The target was uncharacterized protein MT0529 from Mycobacterium tuberculosis: MSRPQVELLTRAGCAICVRVAEQLAELSSELGFDMMTIDVDVAASTGNPGLRAEFGDRLPVVLLDGREHSYWEVDEHRLRADIARSTFGSPPDKRLP

The starting antibody Fv, with heavy (HC) and light (LC) chains each numbered sequentially, was: VH: QVQLQESGPGLVKPSETLSLTCTVSGFSVGSYSFHWVRQAPGKGLEWLGVIIVGGRTFYNTPFTSRLTISVDTSKNQFSLKLSSVTAADTAVYYCARSQPGGLYHWGQGTLVTVSS VL: EIVLTQSPDFQSVTPKEKVTITCRASQSVAFFLHWYQQKPDQSPKLLIKHISTLLSGIPSRFSGSGSGTDFTLTINSLEAEDAATYYCQQSLIVPGTFGQGTKLEIK

In silico complex, binder last:
């Protein structure tokens, strides 16, 4: 069973991409999923043109296991639910507010 | 007991393909992203590329035409192939596993010398 | 590509001194800046993630600070075992570039 993988698709000079990356990094720490931030223009120049072609018109885009999960923002409630349903997702901590 | 171990030939002839394998233990290779980083003698760290969960790869710009990173889940290994090598590719090669906040686990490194 | 420039390249230091190493990014990397230590003939070791979070087992004399483009690694009261090369690395955008390194030697 693979761990859930989050890819955040971004572009240079995108302030909202930075805020979304920070939100995802905090959630990654809490929920235990892996994440990677990808500049779609760099990816296109280094052998991955498909990410820009498919997603470049609505950045930032959050992918969960390679599939679009949200764009422009993190759908935090749905992401928590999707991670909890995966065989990797962390159980809720009953001792925390 | 997370361990990564690089293996492969220590000497490669110019123009040939450098081929290395990273064997992982303590976790499934399919569960994390893995990086290759190299260091020429007396020089700094140079990021080469990554393979992420699901198999998508990203390579540093100078290596896009020569570098292939792949995973073999049945052997719990991932590998690096660098074609058309020259003396400039002489380096210690490290495999590493990423987690949020950086490269937490590194192999011990293996020196590859490119020489006639 | 994001370029990370460290200062100084090299510093000869006396035990018990406070040591400061800087890392400047060519564009903002937000908090995605990490510090590694590499001793001779060893693999790099992650010390600090996300600017200022020490990894488990790292002595409290190490600290990190900064934001955006300007970052600092501080060693309060240097010890002999801290002689090493230190690298910053950004992970906001692939490729996850490293700084050129700062070598500390004991004087």
């Amino acid at each position: 069973m693979s761990r859930p993988q989050v890819e955040l698709l971004t572009r240079a000079g995108c302030a909202i991409c930075v805020r979304v990356a920070e939100q995802l990094a905090e959630l990654s720490s809490e929920l235990g999923f892996d994440m990677m931030t990808i500049d779609v223009d760099v990816a296109a120049s280094t052998g991955n043109p498909g990410l820009r072609a498919e997603f470049g018109d609505r950045l930032p885009v959050v992918l969960l296991d390679g599939r679009e999960h949200s764009y422009w923002e993190v759908d935090e409630h749905r992401l928590r639910a999707d991670i909890a349903r995966s065989t990797f997702g962390s159980p809720p901590d009953k001792r925390l507010p | 007991q997370v361990q990564l171990q690089e293996s492969g030939p220590g000497l490669v002839k110019p123009s040939e393909t450098l081929s290395l394998t990273c064997t992982v233990s303590g976790f499934s290779v399919g569960s994390y992203s893995f990086h290759w980083v190299r260091q020429a003698p007396g020089k700094g760290l140079e990021w080469l590329g990554v393979i992420i969960v699901g198999g998508r790869t990203f390579y540093n710009t100078p290596f896009t035409s020569r570098l292939t990173i792949s995973v073999d889940t049945s052997k719990n290994q991932f590998s690096l192939k660098l074609s058309s090598v020259t003396a400039a590719d002489t380096a210690v090669y490290y495999c590493a596993r990423s987690q949020p906040g950086g490269l937490y686990h590194w192999g011990q490194g293996t020196l590859v010398t490119v020489s006639s | 590509e994001i370029v990370l420039t460290q200062s100084p390249d090299f510093q000869s230091v006396t035990p018990k001194e406070k040591v400061t190493i800087t890392c400047r990014a060519s564009q903002s990397v937000a908090f995605f800046l990490h510090w590694y230590q590499q001793k001779p003939d060893q693999s790099p070791k992650l010390l600090i993630k996300h600017i200022s979070t020490l990894l488990s087992g790292i002595p409290s004399r190490f600290s990190g600070s900064g934001s955006g483009t300007d970052f600092t690694l501080t060693i309060n009261s240097l010890e002999a075992e801290d002689a090493a090369t230190y690298y910053c690395q950004q992970s906001l955008i692939v490729p996850g570039t490293f700084g050129q390194g700062t070598k500390l030697e004991i004087k």

All structures and binding effects described here were predicted by computation, not measured.

## Step 1

Tyrosine was introduced in place of HC Ser33, which hydrogen-bonded to target Gln5. Predicted binding by this variant probably trailed that of the current lead, the starting design. The ring reached target Gln5 to Glu7 and Asp34 to Met36, but the binder shifted and HC Arg56 lost its salt bridge to target Glu7, perhaps outweighing the gains.

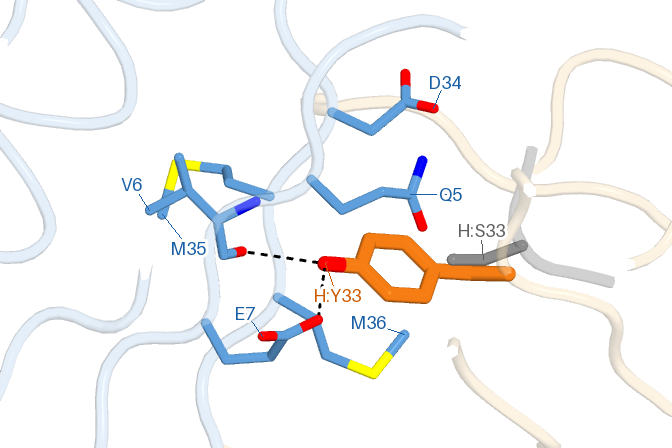
Tyrosine (orange) in place of HC Ser33 (gray), with target Gln5, Glu7 and Met36 (blue). In every panel, a dashed line is a polar contact in that particular model; the text goes by what most predictions agree on, which may be fewer bonds.

## Step 2

Tryptophan was tried in place of HC Ser31, which grazed the target's N-terminus and Asp34. Modelled binding held, and the lead was unchanged. In a shifted pose, the indole met target Pro91 and Pro92, possibly offsetting the loss of HC Ile52 contacts with target Glu7 and Met36.

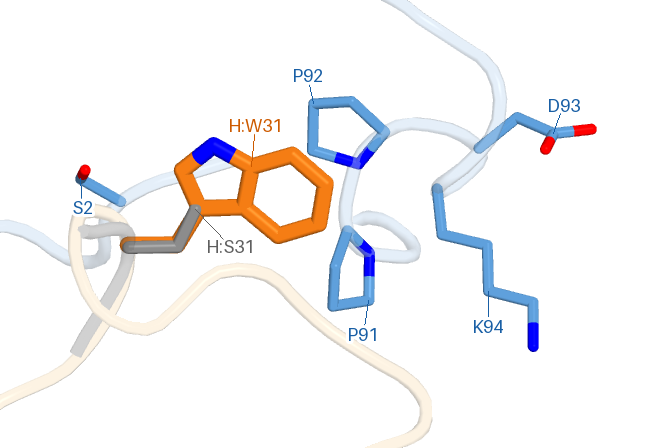
Tryptophan in place of HC Ser31 near target Pro91 and Pro92, with the old binder superposed on the new pose.

## Step 3

This step put histidine in place of HC Tyr32, isoleucine in place of HC Phe58 and valine in place of LC Ile93. The originals contacted, respectively, target Arg3; Ile38, Ala43, Asn48 and Leu51; and Asp39. The variant was predicted to perform like the current lead and was not adopted. Histidine preserved the hydrogen bond to target Arg3, HC Ile58 retained only target Ile38, and valine made little contact. A smaller hydrophobic residue at HC 58 seemed tolerable in this combination.

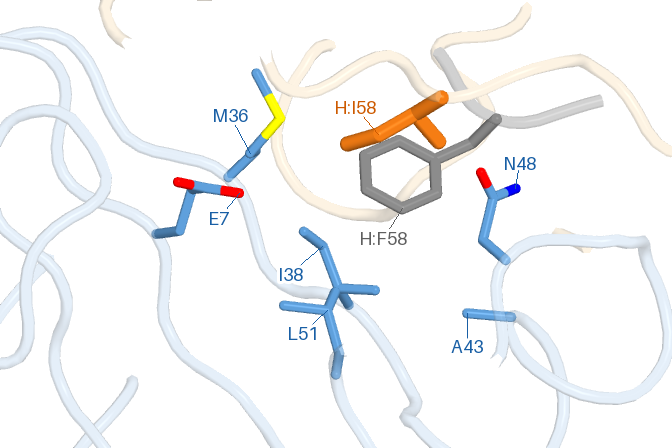
Isoleucine in place of HC Phe58, with target Ile38 and Leu51.

## Step 4

Histidine in place of HC Tyr32, beside target Arg3, was paired with glutamate in place of HC Phe58, beside target Ile38 and Leu51. Computed binding fell far behind that of the current lead. No reliable complex emerged, but a charge against hydrophobic side chains was a plausible cause.

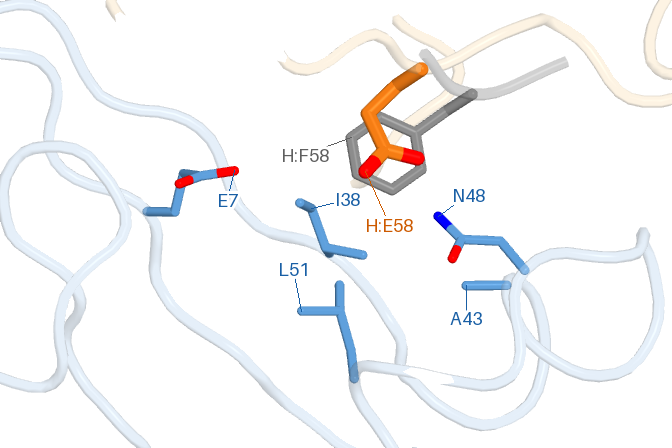
Glutamate in place of HC Phe58, with target Ile38, Ala43 and Leu51.

## Step 5

Glutamate in place of HC Phe58, at the target's Ile38 patch, was combined with glycine in place of HC Pro100, which touched target Ser28, and isoleucine in place of LC Phe31, which touched target Glu22 and Ala25. Predicted binding worsened greatly. Isoleucine kept both contacts and the glycine backbone hydrogen-bonded to target Asp34, but glutamate reached only target Ala43. Lost hydrophobic packing may have dominated.

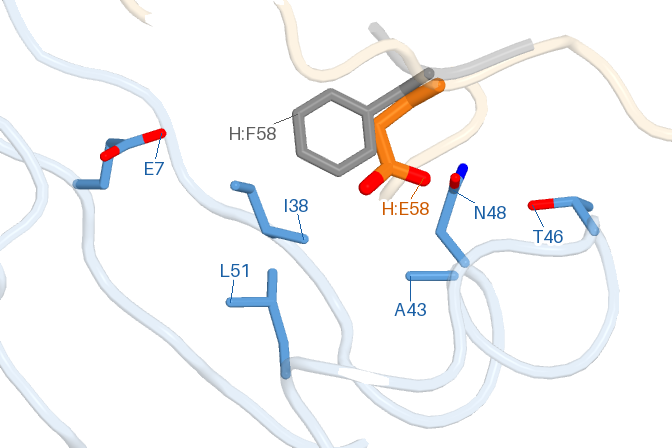
Glutamate in place of HC Phe58, with target Ile38, Ala43 and Thr46.

## Step 6

Leucine was put in place of HC Phe58, at the same patch, and isoleucine in place of LC Val94, which lay against target Met36 and shared a backbone hydrogen bond with target Thr37. In the model, this binder underperformed the current lead. The new side chains retained target Ile38 and Met36, respectively, but backbone bonds to target Thr37 and Asn48 disappeared, suggesting a poorer fit.

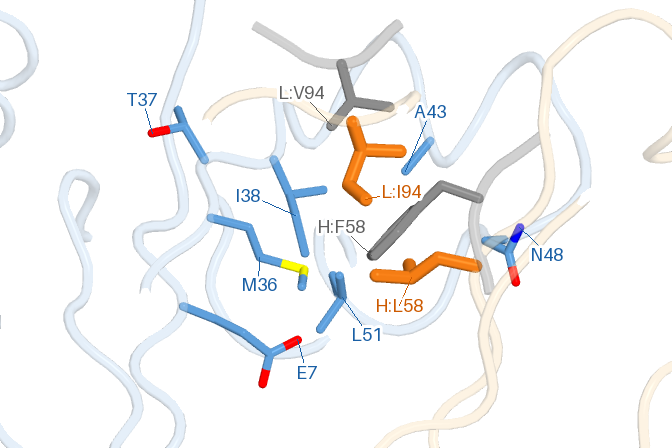
Leucine in place of HC Phe58 and isoleucine in place of LC Val94, with target Met36 to Ile38.

## Step 7

The mutations were histidine in place of HC Ser33, arginine in place of HC Gln99 and asparagine in place of LC Ala30. The originals touched target Gln5, Asp34 (marginally) and Glu22, respectively. Predicted binding resembled that of the current lead, which was retained. Histidine bonded to the target Arg3 backbone, while arginine approached that residue's like charge and the salt bridge to target Glu7 broke. Gains and losses may have cancelled.

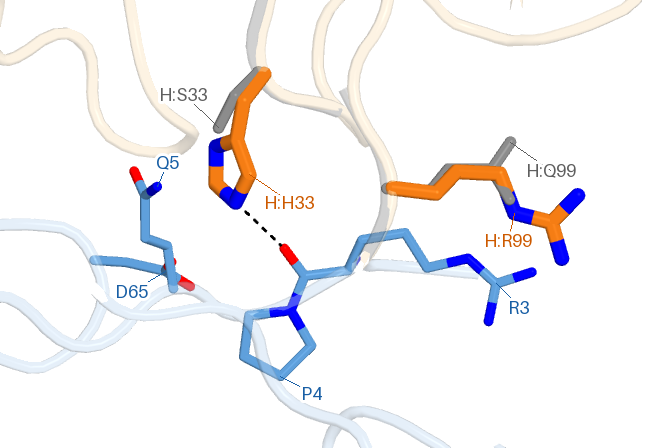
Histidine in place of HC Ser33 and arginine in place of HC Gln99 near target Arg3 and Gln5, with the old binder superposed on the new pose.

## Step 8

This variant carried asparagine in place of LC Phe31, leucine in place of LC Ser91 and tyrosine in place of LC Val94. The originals contacted, respectively, target Glu22 and Ala25; Thr37, faintly; and Met36 and Thr37. Computed binding worsened sharply. Asparagine hydrogen-bonded to target Ser29, leucine found no stable partner, and tyrosine kept target Met36 without the backbone bond. Added bulk may have displaced the binder, which also lost the salt bridge to target Glu7.

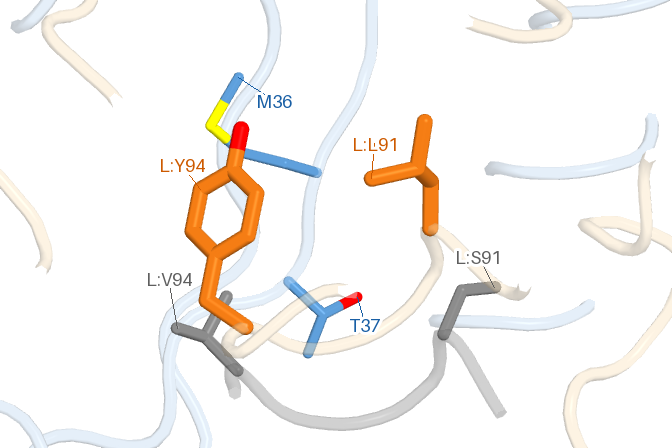
Tyrosine in place of LC Val94 and leucine in place of LC Ser91, with target Met36 and Thr37.

## Step 9

Threonine in place of HC Val53, which touched target Gln5, accompanied glutamate in place of HC Phe58, which covered target Ile38 and Leu51. This binder was predicted to underperform the current lead by a wide margin. Its placement was too uncertain to interpret, although the result matched the earlier glutamate variants.

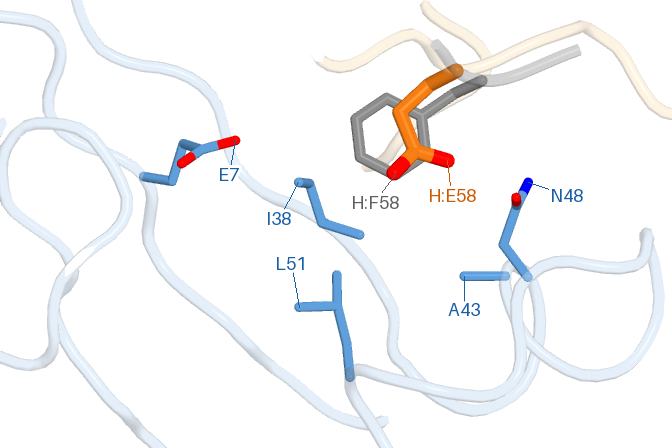
Glutamate in place of HC Phe58, with target Ile38, Asn48 and Leu51.

## Step 10

Phenylalanine was tried in place of HC Ile52, which contacted target Glu7 and Met36, with methionine in place of LC Phe31, which contacted target Glu22 and Ala25. Modelled binding trailed that of the current lead. The ring spread across more of the target's strands, and methionine met target Glu22 and Glu26. However, the binder moved and HC residues 56 to 58 lost contacts with target Asn48 and Leu51, a likely cost.

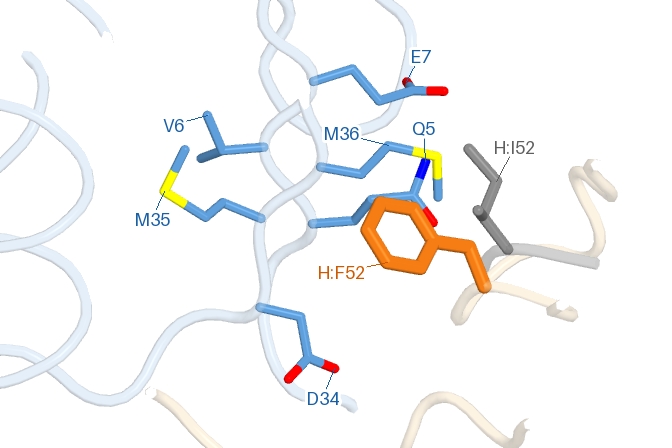
Phenylalanine in place of HC Ile52, with target Gln5, Glu7 and Met36.

## Step 11

This step put histidine in place of HC Ser31, arginine in place of HC Ile52 and lysine in place of LC Ile93. The originals touched, respectively, the target's N-terminus, lightly; Glu7 and Met36; and Asp39. Predicted binding worsened. Histidine engaged target Met1 to Arg3 and arginine formed a salt bridge with target Glu7, while lysine left target Asp39. These mostly richer contacts did not explain the decline.

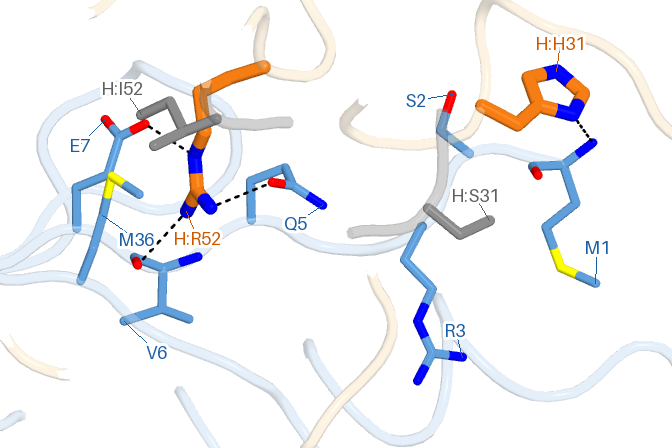
Arginine in place of HC Ile52 and histidine in place of HC Ser31, with target Met1, Arg3 and Glu7.

## Step 12

Glutamine was introduced in place of HC Tyr32, which hydrogen-bonded to target Arg3, and methionine in place of LC Phe32, which rested on target Ala21, Glu22 and Ala25. This binder was predicted to outperform the current lead, and both mutations were carried forward. Glutamine made little contact, methionine kept target Ala25, and HC Ser31 and Ile52 gained packing on target Ser2 and Gln5. Flexible side chains may have eased the fit, but neither mutation was tested alone.

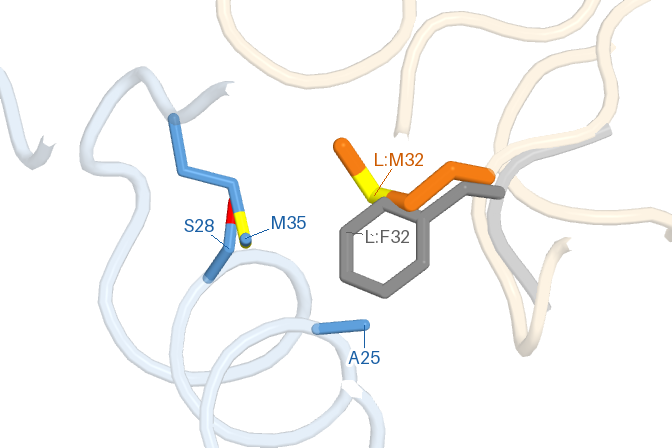
Methionine in place of LC Phe32 near target Ala25, Ser28 and Met35, with the old binder superposed on the new pose.

## Step 13

Leucine was tested in place of LC Val94, the partner of target Met36 and Thr37. Computed binding trailed that of the current lead. Both local interactions survived, but HC Arg56 and Phe58 lost packing on target Glu7 and Met36, respectively. The longer side chain may have disturbed its neighbours.

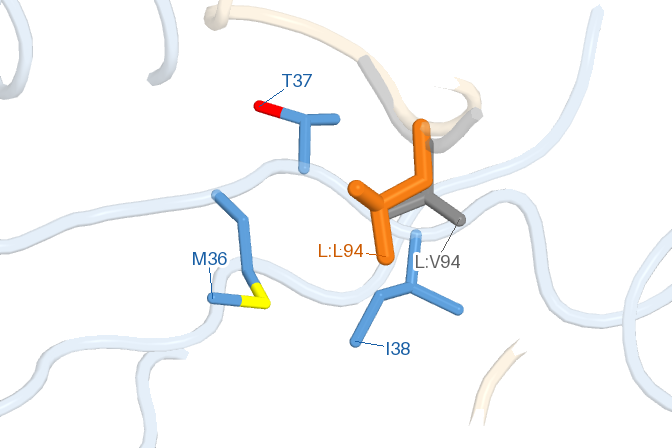
Leucine in place of LC Val94, with target Met36, Thr37 and Ile38.

## Step 14

Valine was put in place of HC Arg56, which formed the salt bridge with target Glu7 and lay against target Leu51. Predicted binding worsened greatly. Valine only brushed target Asn48, and the adjacent HC Thr57 lost its backbone bond to that residue. Both the charge and the reach of arginine probably mattered.

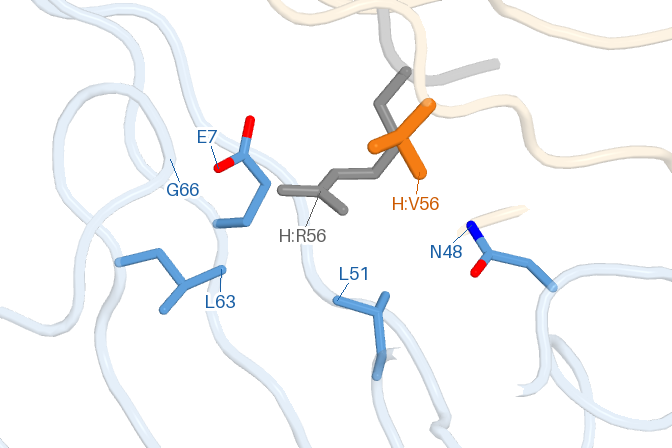
Valine in place of HC Arg56, with target Glu7, Asn48 and Leu51.

## Step 15

Glutamate was tested alone in place of HC Phe58, which now contacted target Met36, Ile38 and Leu51. In the prediction, this binder severely underperformed the current lead. No dependable binding geometry was found. This mutation thus sufficed for a large loss, probably because a carboxylate suits the nonpolar patch poorly.

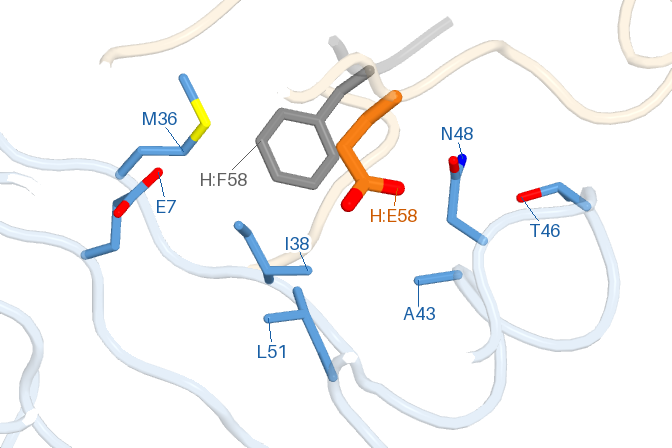
Glutamate in place of HC Phe58, with target Met36, Ile38 and Leu51.

## Step 16

Serine was introduced in place of LC Phe31, which now leaned on target Glu26. Predicted binding surpassed that of the current lead, and the mutation was kept. Serine only skimmed target Ala25, Glu26 and Ser29, so new contacts did not explain the gain. A small polar group may have suited this acidic helix better than a ring.

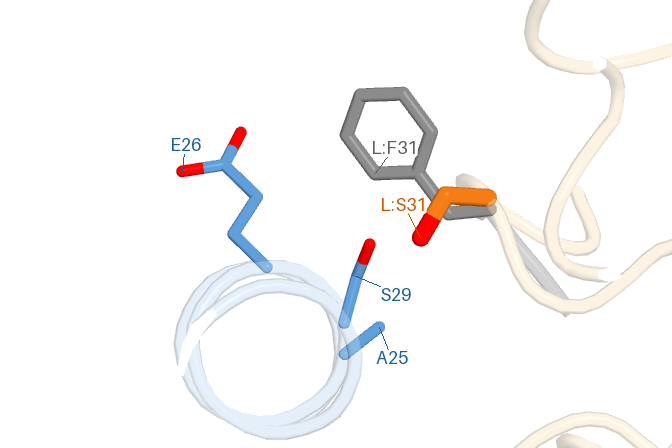
Serine in place of LC Phe31, with target Ala25, Glu26 and Ser29.

## Step 17

Glycine in place of HC Pro100, which touched target Arg3 and Gly32 to Asp34, was paired with valine in place of LC Ala30, which grazed target Glu22 and Ala25. Modelled binding held, and the lead stood. The HC Gly100 and Gly101 backbones bonded to target Asp34, and valine packed against both helix residues. Lost packing, from proline and between LC Met32 and target Met35, may have offset this.

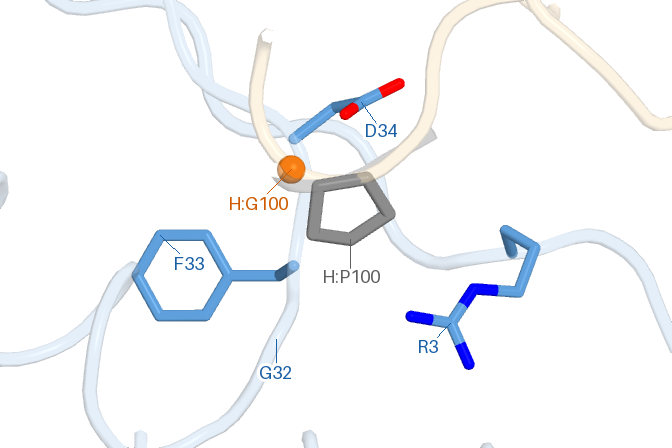
Glycine in place of HC Pro100, with target Arg3 and Gly32 to Asp34.

## Step 18

The mutations were histidine in place of HC Gln32, leucine in place of HC Ile52 and glycine in place of HC Pro100. The originals touched, respectively, target Met1 and Arg3, faintly; Gln5, Glu7 and Met36; and Arg3 and Gly32 to Asp34. This binder was predicted to slightly outperform the current lead and replaced it. Histidine packed against target Arg3, leucine preserved the isoleucine contacts, and HC Gly100 and Gly101 again bonded to target Asp34. Any of the three mutations may have contributed.

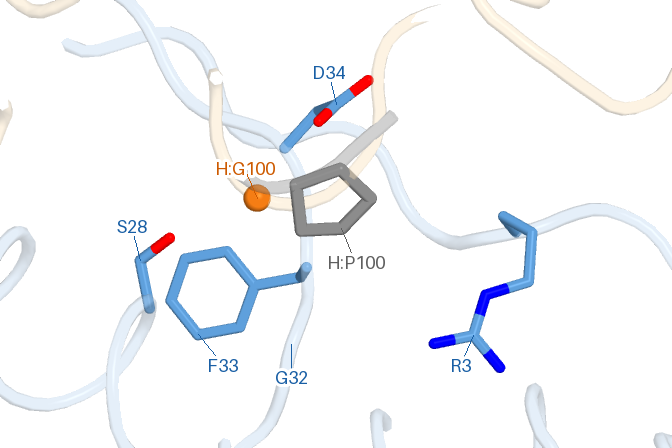
Glycine in place of HC Pro100, with target Arg3, Ser28 and Asp34.

## Final design and target preferences

The best design carried HC His32, Leu52 and Gly100 with LC Ser31 and Met32, and was predicted to bind far better than the start: VH: QVQLQESGPGLVKPSETLSLTCTVSGFSVGSHSFHWVRQAPGKGLEWLGVILVGGRTFYNTPFTSRLTISVDTSKNQFSLKLSSVTAADTAVYYCARSQGGGLYHWGQGTLVTVSS VL: EIVLTQSPDFQSVTPKEKVTITCRASQSVASMLHWYQQKPDQSPKLLIKHISTLLSGIPSRFSGSGSGTDFTLTINSLEAEDAATYYCQQSLIVPGTFGQGTKLEIK

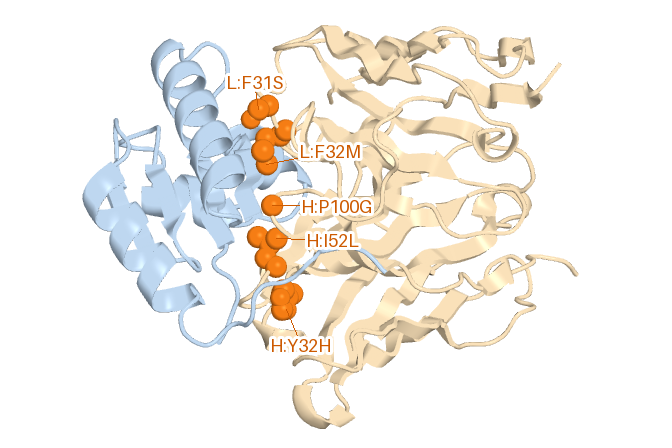
The final complex, with the target pale blue, the binder pale orange and side chains differing from the start as orange spheres.

The predictions favored a hydrophobic residue, such as phenylalanine, at HC 58 against target Met36, Ile38 and Leu51, and a long, positive arginine at HC 56 facing target Glu7. Beside target Met36, they favored valine at LC 94, with its backbone bonded to target Thr37, and leucine or isoleucine at HC 52. Serine was preferred to phenylalanine at LC 31. Methionine at LC 32 on the target helix, histidine at HC 32 against target Arg3, and glycine at HC 100 bonding to target Asp34 were supported only in combinations.

The predictions disfavored glutamate at HC 58, valine at HC 56 and side chains larger than valine at LC 94. Variants with phenylalanine or arginine at HC 52 also fared worse, although they carried other mutations. Additional contacts from a bulkier residue did not reliably improve predicted binding.